# A minibinder at the strand edge of CSON001128

The starting design is a 67-residue minibinder with helices and a short strand, modelled against the CSON001128 protein of Culicoides sonorensis. All structures and binding effects described here are predicted by computer rather than measured.

Target sequence: MLRICLFVQLITVFSVSAQTKFDQCPGFPSPVQVAFNDCIEQPCDLIRGTNGTTTITFKATSDSRKLKASVRGSFFGIGVDHNLGDQGKNGCKYLKSGSCPLVNGNQYVYQIVDLVKPSEIKVNGVQLTYKLFDENKKIITCFQLSANVVDRKGEADEEDEDEDYDDDEE

Starting design: GAMTEEEEMMYEILRARAQNGDPQAYKYYKAFKKFIERRQEEGSDEEITMSMDEIEGLDEDFLEFLQ

Folding the sequences together gives this model.
């Protein structure tokens, strides 16, 4: 008696979802998932002259008519509140999944695209704090990322000190 | 208390860039000085809050600093 088991192995090509490990804001609800560019582990790179794209999956914790966002960068005892413009004021327009009004318990996906200025000061250990909030400034979700402001690979800034690497043998 | 090595380096970088005419570095330099002074005088580690709009532009303080 011969049992022939044809195993059709379904090779699932898993898509590595770019998830960024993030820190909780004490006392506030955390998002379900964060993706900052291709960053997996903190610190993330803030590459001068490029966009930082942040995609936030979150559950609403109350009913709200509006969605607003803020981003604050902290370093050396200085906190800088970034002006997100329309993205921060009218966050409902920037939902990738779902729509306003937000309904308590429903899941949403929100995306910010923000330029890292080419003139930004290179610094390590910037703490980014992201807050999403409603029309009454009630926090919907909050998280933090550690980041370093860096240059693009292979680009020399004129402010960088170049060492002359002449490998000429005479 | 005292400034760490990393804080001293940041102070020097910000001061040098500000002296070379970078108004954003000047704003950071002033804010950093204020943070250090407050920590020294009051023991407070509270951040100095700035908005991006407050960082931009030249002002009279900065023009005097360049002299």
């Amino acid at each position: 008696m011969l049992r022939i088991c044809l195993f059709v192995q379904l090779i699932t090509v898993f898509s590595v979802s770019a998830q960024t490990k993030f820190d909780q804001c004490p006392g506030f609800p955390s998002p379900v998932q964060v993706a900052f560019n291709d960053c997996i582990e903190q610190p993330c790179d803030l590459i001068r002259g490029t966009n930082g794209t942040t995609t936030i999956t979150f559950k609403a914790t109350s009913d709200s008519r509006k969605l607003k966002a803020s981003v604050r960068g902290s370093f050396f005892g200085i906190g800088v509140d970034h002006n997100l413009g329309d993205q921060g004021k009218n966050g409902c327009k920037y939902l990738k999944s779902g729509s306003c009004p937000l309904v308590n318990g429903n899941q949403y996906v929100y995306q910010i695209v923000d330029l890292v200025k080419p003139s930004e000061i290179k610094v390590n250990g910037v703490q980014l704090t992201y807050k999403l909030f409603d029309e009454n400034k009630k926090i919907i979700t909050c998280f933090q990322l550690s980041a370093n402001v860096v240059d693009r690979k292979g680009e020399a800034d004129e402010e960088d000190e170049d060492e002359d690497y002449d490998d000429d043998e005479e | 208390g005292a400034m760490t090595e990393e804080e001293e380096m940041m102070y020097e970088i910000l001061r040098a860039r500000a002296q070379n005419g970078d108004p954003q570095a000047y704003k950071y330099y002033k804010a950093f000085k204020k943070f250090i002074e407050r920590r020294q005088e009051e023991g407070s580690d509270e951040e100095i809050t700035m908005s991006m709009d407050e960082i931009e532009g030249l002002d009279e303080d900065f023009l005097e600093f360049l002299q």

The binder's strand pairs with the target's backbone from Gly77 to Asp81. Helices 1 and 2 cover target Phe75, Phe76, Ile78 and Ile121, while helix 3 lies against Val80 and His82. Substitutions always refer to the binder, and residues numbered above 67 belong to the target.

## The strand and its supporting helices

Q: What does R17Y/Q24L/M50Q/S51L do to the starting design?

A: Predicted affinity is much lower, and the mutant has no reliable pose. Arg17 originally rests on target Ile121 and Met50 on Ile78, while Gln24 and Ser51 only graze the target. Polar glutamine may cover Ile78 poorly, but its effect cannot be separated from the rest.

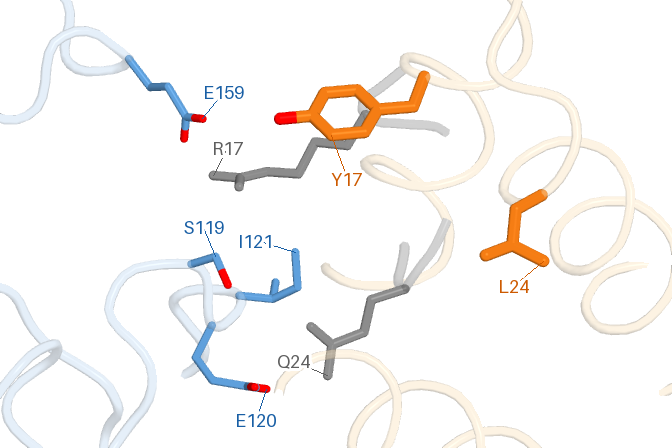
R17Y and Q24L overlaid on the earlier pose near target Ser119, Glu120 and Ile121, with old side chains gray, new ones orange and target residues blue. Each close-up shows one of several predicted models, with close polar atoms joined by dashes; the text counts only contacts that most of the models share.

Q: How does M10I/F32D/M50Y/E56Q fare?

A: It has far lower predicted affinity and an uncertain placement. Met10 and Phe32 normally pack against target Phe76, so Asp32 may bring a charge into a hydrophobic patch. Gln56 also lacks the charge behind Glu56's salt bridge to target Lys117.

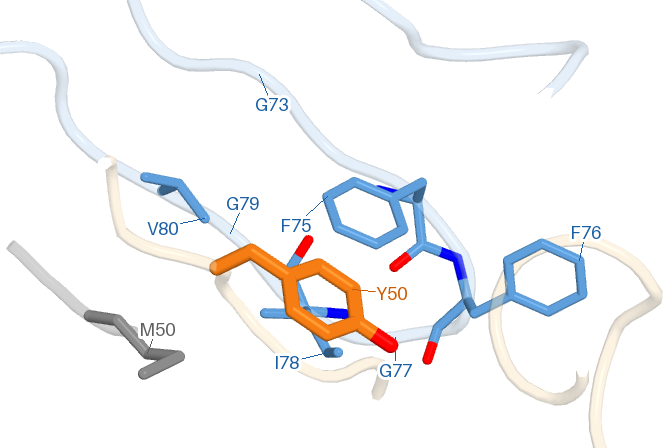
M50Y overlaid on the earlier pose beside target Ile78, Gly79 and Val80.

Q: What happens with E6A/Q24T/F35L/I48F?

A: Predicted affinity is again much lower. Ala6 still touches target Phe76, Thr24 remains peripheral, and Phe48 keeps the backbone pairing. Leu35 trades Phe76 for Ile78, while Arg17 loses Ile121 and Met50 loses Ile78. Intact strand pairing appears insufficient when the surrounding packing changes.

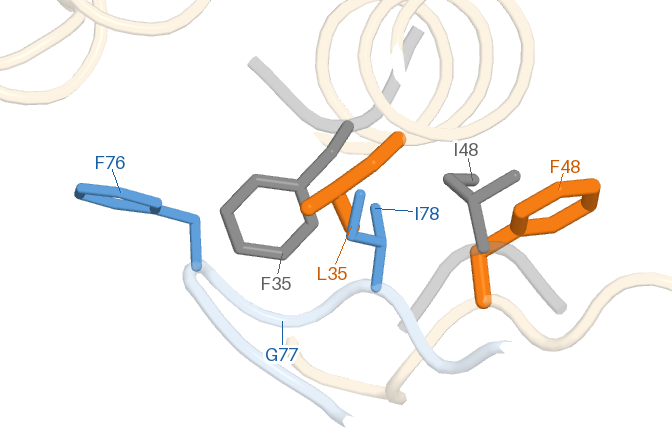
I48F and F35L beside target Phe76, Gly77 and Ile78.

Q: And L14K/A25V/F32V/I48K?

A: This mutant's predicted affinity is far lower, with no dependable pose. Leu14 ordinarily packs on target Ile121, and Ile48 pairs with Gly77 and Gly79. Replacing both with charged lysine could disturb the interface or the binder's fold.

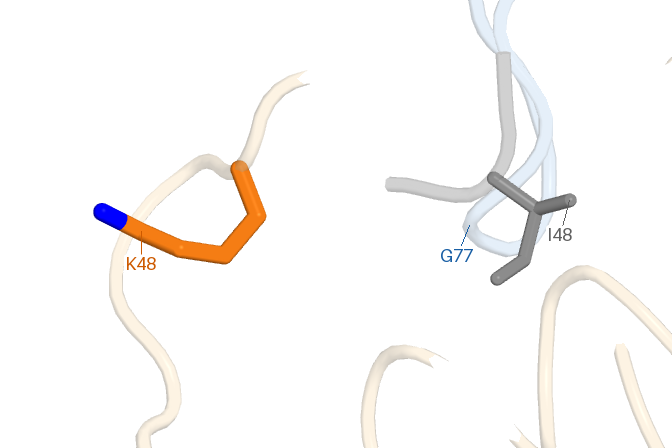
I48K overlaid on the earlier pose near target Gly77.

## The loop facing target Arg72

Q: What is the effect of D22N/E47Q/M50R/D53E?

A: Predicted affinity ends up much lower, and the binder's position is unresolved. Asp22 and Asp53 are marginal contacts, but Glu47 forms a salt bridge with target Arg72 and a hydrogen bond with Ser74. Neutralizing it while adding positive Arg50 plausibly weakens attraction to this edge.

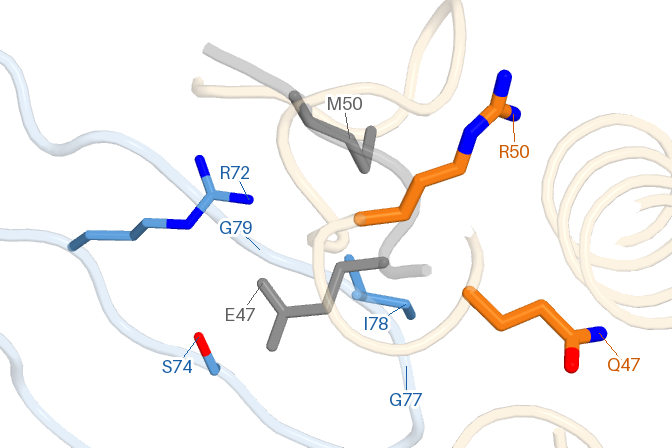
M50R and E47Q overlaid on the earlier pose near target Arg72, Ser74 and Ile78.

Q: How does E7K/R17Q/F32Y/E47I compare?

A: Its predicted affinity is much lower, without a trustworthy pose. Isoleucine cannot reproduce Glu47's polar side-chain bonds. The other substitutions alter residues that pack on target Phe76 and Ile121, so the cause may be shared.

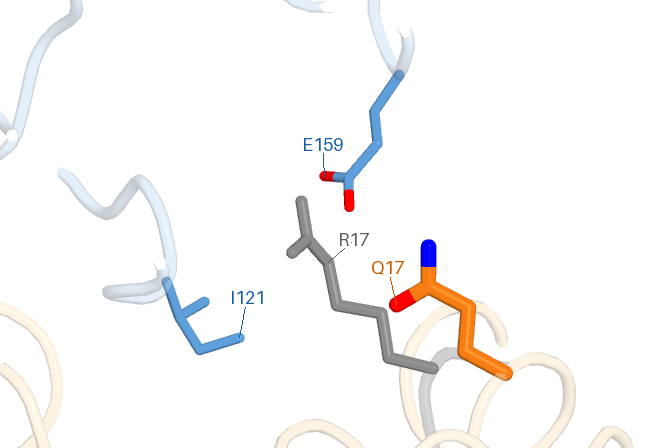
R17Q overlaid on the earlier pose near target Ile121 and Glu159.

Q: What comes of M10E/Y28R/E47N/D53N?

A: Far lower predicted affinity, and no clear pose. Met10 and Tyr28 normally cover hydrophobic target residues, including Phe75, Phe76 and Ile121, which probably suit charged replacements poorly. Asn47 also gives up the charge facing Arg72.

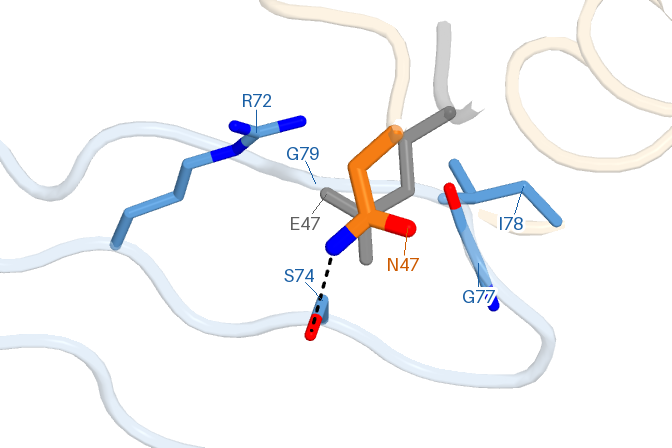
E47N near target Arg72, Ser74 and Gly77.

## Helices 2 and 3

Q: What does M52E do on its own?

A: Predicted affinity is higher, and this mutant becomes the best design so far. Met52 packs on target Val80 and His82. Glu52 gives up Val80, keeps the His82 packing and the backbone bond to Asp81, and adds hydrogen bonds to His82 and the Asn83 backbone. A carboxylate seems to satisfy polar groups that methionine merely sits beside. Elsewhere, Tyr28 gains target Ile78, Phe35 loses Phe76, and Arg17 no longer lies close to the like-charged target Arg48.

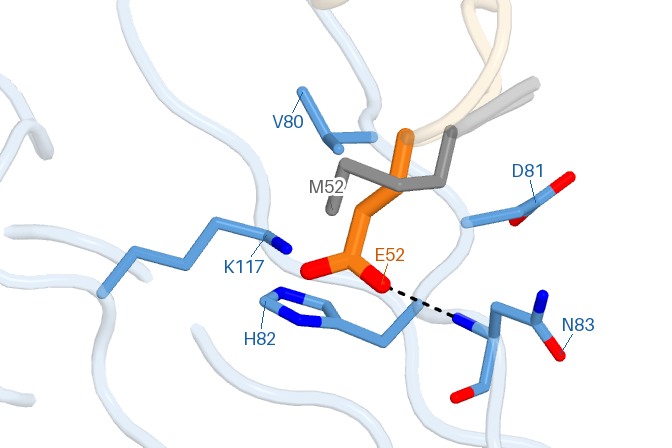
M52E among target Val80, Asp81, His82, Asn83 and Lys117.

Q: What follows when A16S/Y28L/F32L/I55F is added?

A: The predicted affinity is higher still, so these substitutions join M52E in the best design so far. Leu28 keeps target Phe75 and Ile121 but loses tyrosine's Ile78 contact and Glu120 hydrogen bond. Leu32 packs on Ile78 instead of Phe76, Phe55 stays on Val80, and position 16 makes no lasting contact either way.

Meanwhile Met10 gains target Phe75, Gln24 settles on Ile121, and Arg17 bonds to the Lys122 backbone, though Thr49 loses its hydrogen bond to Arg72. The smaller leucines may let the helices fit more snugly, but no substitution can be credited alone.

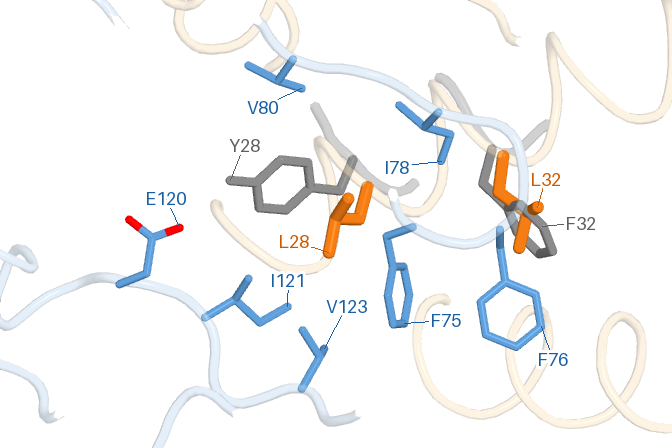
Y28L and F32L near target Phe75, Phe76, Ile78 and Ile121.

## The strand and neighbouring side chains

Q: What does I48V do in the binder's strand?

A: It makes predicted affinity much lower. Val48 keeps the backbone bonds to target Gly77 and Gly79, yet the pose shifts. Arg17 loses Lys122, Gln24 loses Ile121 and Glu47 loses Gly79, although Thr49 regains its Arg72 hydrogen bond. Since valine is only one carbon smaller, isoleucine's exact shape may help hold the strand in place relative to the helices.

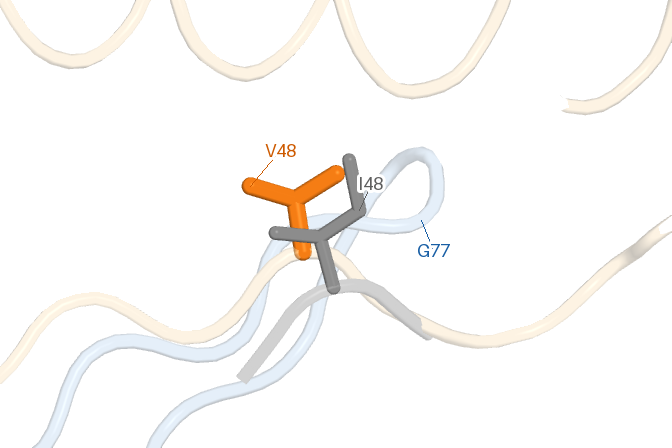
I48V near target Gly77, with the earlier binder overlaid on the new pose.

Q: What about F35Y in helix 2?

A: Predicted affinity is essentially unchanged, and Phe35 is retained. Either ring packs on target Gly77, and the added hydroxyl finds no steady partner on the target.

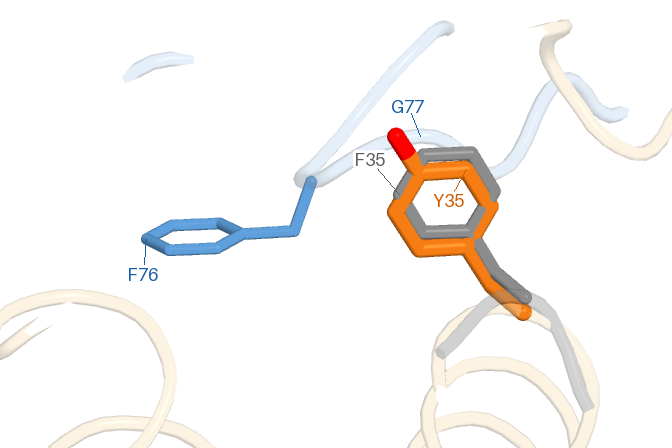
F35Y beside target Phe76 and Gly77.

Q: How does M10Y/R17W/E47Y/I48E turn out?

A: No reliable pose emerges, and predicted affinity is far lower. Bulky rings replace Met10 on target Phe75 and Phe76, Arg17 at Ile121 and Lys122, and Glu47 at Arg72. Glu48 also puts a charge at a position already shown to be sensitive, leaving several possible causes.

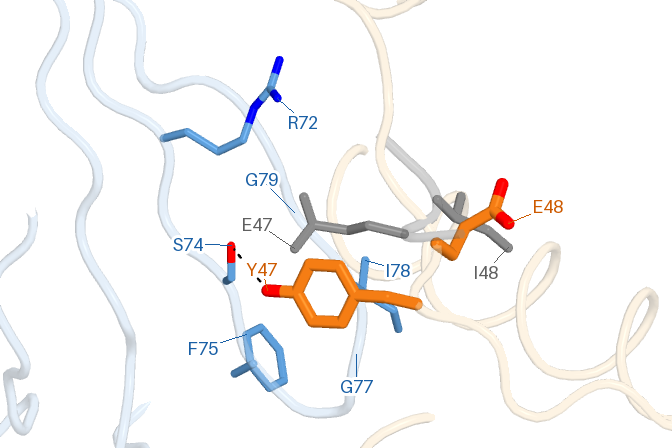
E47Y and I48E near target Arg72, Ser74, Gly77 and Gly79.

Q: What does L32M/F35H/E47D/F55Y change?

A: Predicted affinity is lower. Met32 keeps target Ile78 and adds Phe76, while His35 and Tyr55 preserve their predecessors' contacts. Asp47 touches only Gly77, losing the bonds to Arg72 and Ser74 and the packing on Ile78 and Gly79. Aspartate has glutamate's charge but apparently lacks the reach.

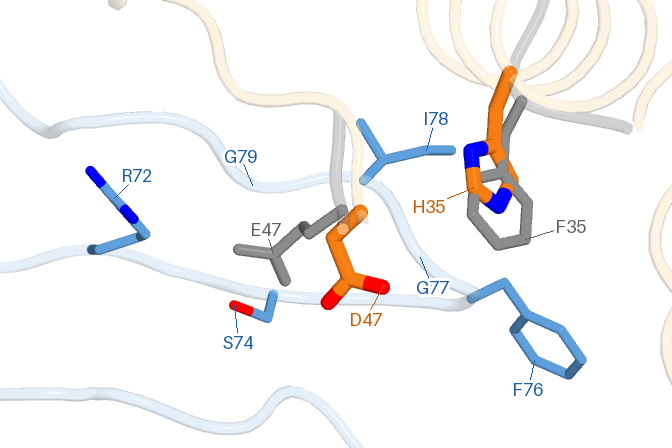
E47D and F35H near target Arg72, Ser74, Phe76 and Gly77.

Q: Where does L14M/L28G/E47Q/E52L leave the design?

A: With much lower predicted affinity and an undetermined pose. Gly28 removes the side chain covering target Phe75 and Ile121, and Gln47 loses the charge facing Arg72. Leu52 cannot make Glu52's side-chain bonds, which in the best design so far include a salt bridge to Lys117. Any of these could contribute.

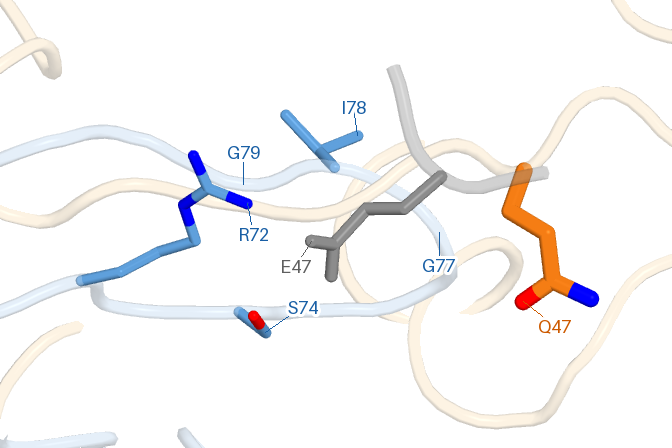
E47Q overlaid on the earlier pose near target Arg72, Ser74 and Gly77.

Q: What is the result of R17D/A25V/E47F/E56D?

A: Predicted affinity is far lower. Asp17 loses hold of target Ile121 and Lys122, while position 25 remains marginal. Phe47 packs on Ser74 and Gly77 without glutamate's polar bonds, and Asp56 only brushes Lys117. Both aspartates seem too short to take over the old contacts.

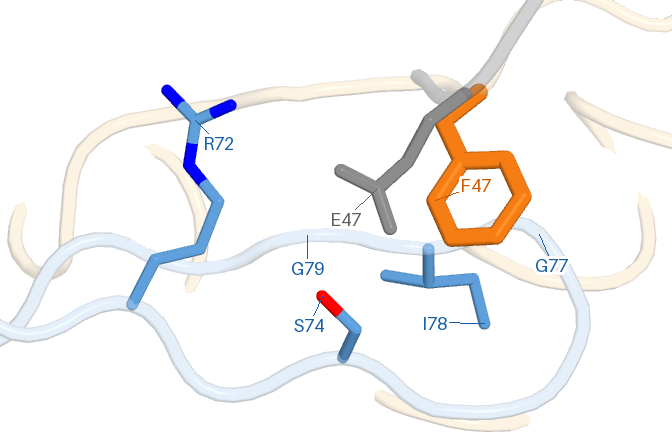
E47F beside target Arg72, Ser74 and Gly77.

## Helices 1 and 3

Q: How does E6R/A25G/I48H/E56Q perform?

A: The mutant has much lower predicted affinity and no convincing pose. It reverses the charge of Glu6, which packs on target Phe76, and neutralizes Glu56 opposite Lys117. Replacing Ile48 may also matter, as it does when changed alone.

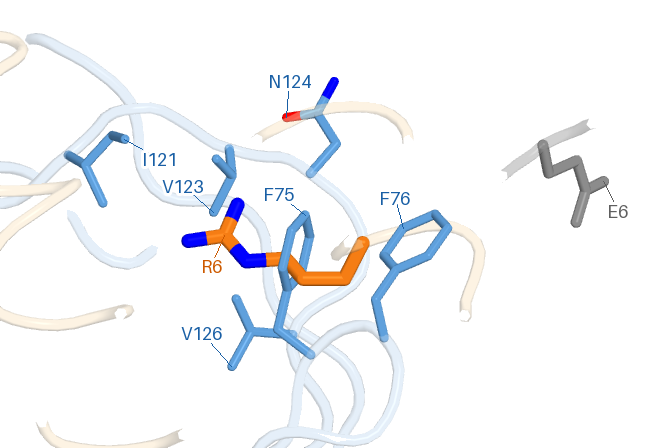
E6R overlaid on the earlier pose near target Phe75, Phe76 and Val123.

Q: What does E6K/R17Q/Y29F/E52M bring?

A: Predicted affinity is much lower, and the placement is doubtful. Met52 undoes the favorable glutamate substitution, while Lys6 and Gln17 alter residues touching target Phe76, Ile121 and Lys122. Tyr29 has no stable target contact to lose. The reversal at 52 probably contributes, but may not explain the whole drop.

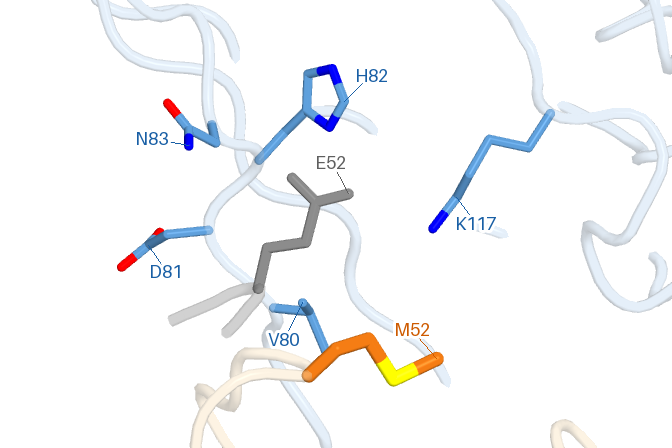
E52M overlaid on the earlier pose near target His82, Asn83 and Lys117.

## The whole interface

The best design overall carries A16S/Y28L/F32L/M52E/I55F. Its predicted affinity is much higher than the starting design's, and its interface is modelled with confidence.

Final design: GAMTEEEEMMYEILRSRAQNGDPQAYKLYKALKKFIERRQEEGSDEEITMSEDEFEGLDEDFLEFLQ

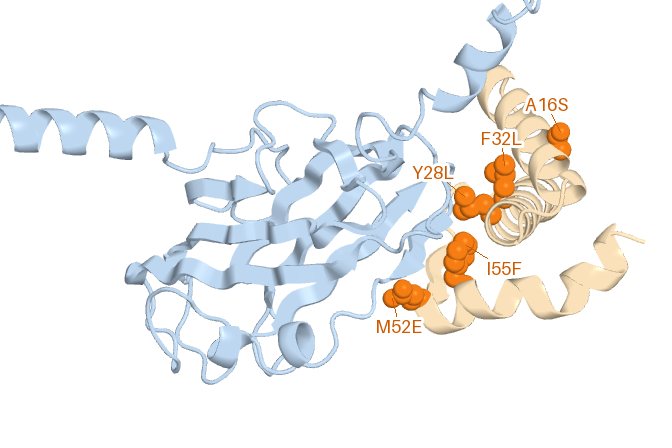
The final complex, with the target pale blue, the binder pale orange and side chains that differ from the start as orange spheres.

The predictions favor a binder strand at 48 to 50 that pairs with the target's Gly77 to Asp81 edge, with isoleucine at 48. They favor glutamates on either side: Glu47 for target Arg72 and Ser74, Glu52 for His82, Asn83 and Lys117, and Glu56 for Lys117. Hydrophobic Met10, Leu28, Leu32 and Phe55 cover target Phe75, Phe76, Ile78, Val80 and Ile121, while the long Arg17 reaches the Lys122 backbone. Position 35 accepts phenylalanine or tyrosine.

The predictions disfavor trimming Ile48, shortening or neutralizing the interface glutamates, and putting charges into the hydrophobic patch. Only the preferences at 35, 48 and 52 rest on single substitutions; the others are inferred from combined changes.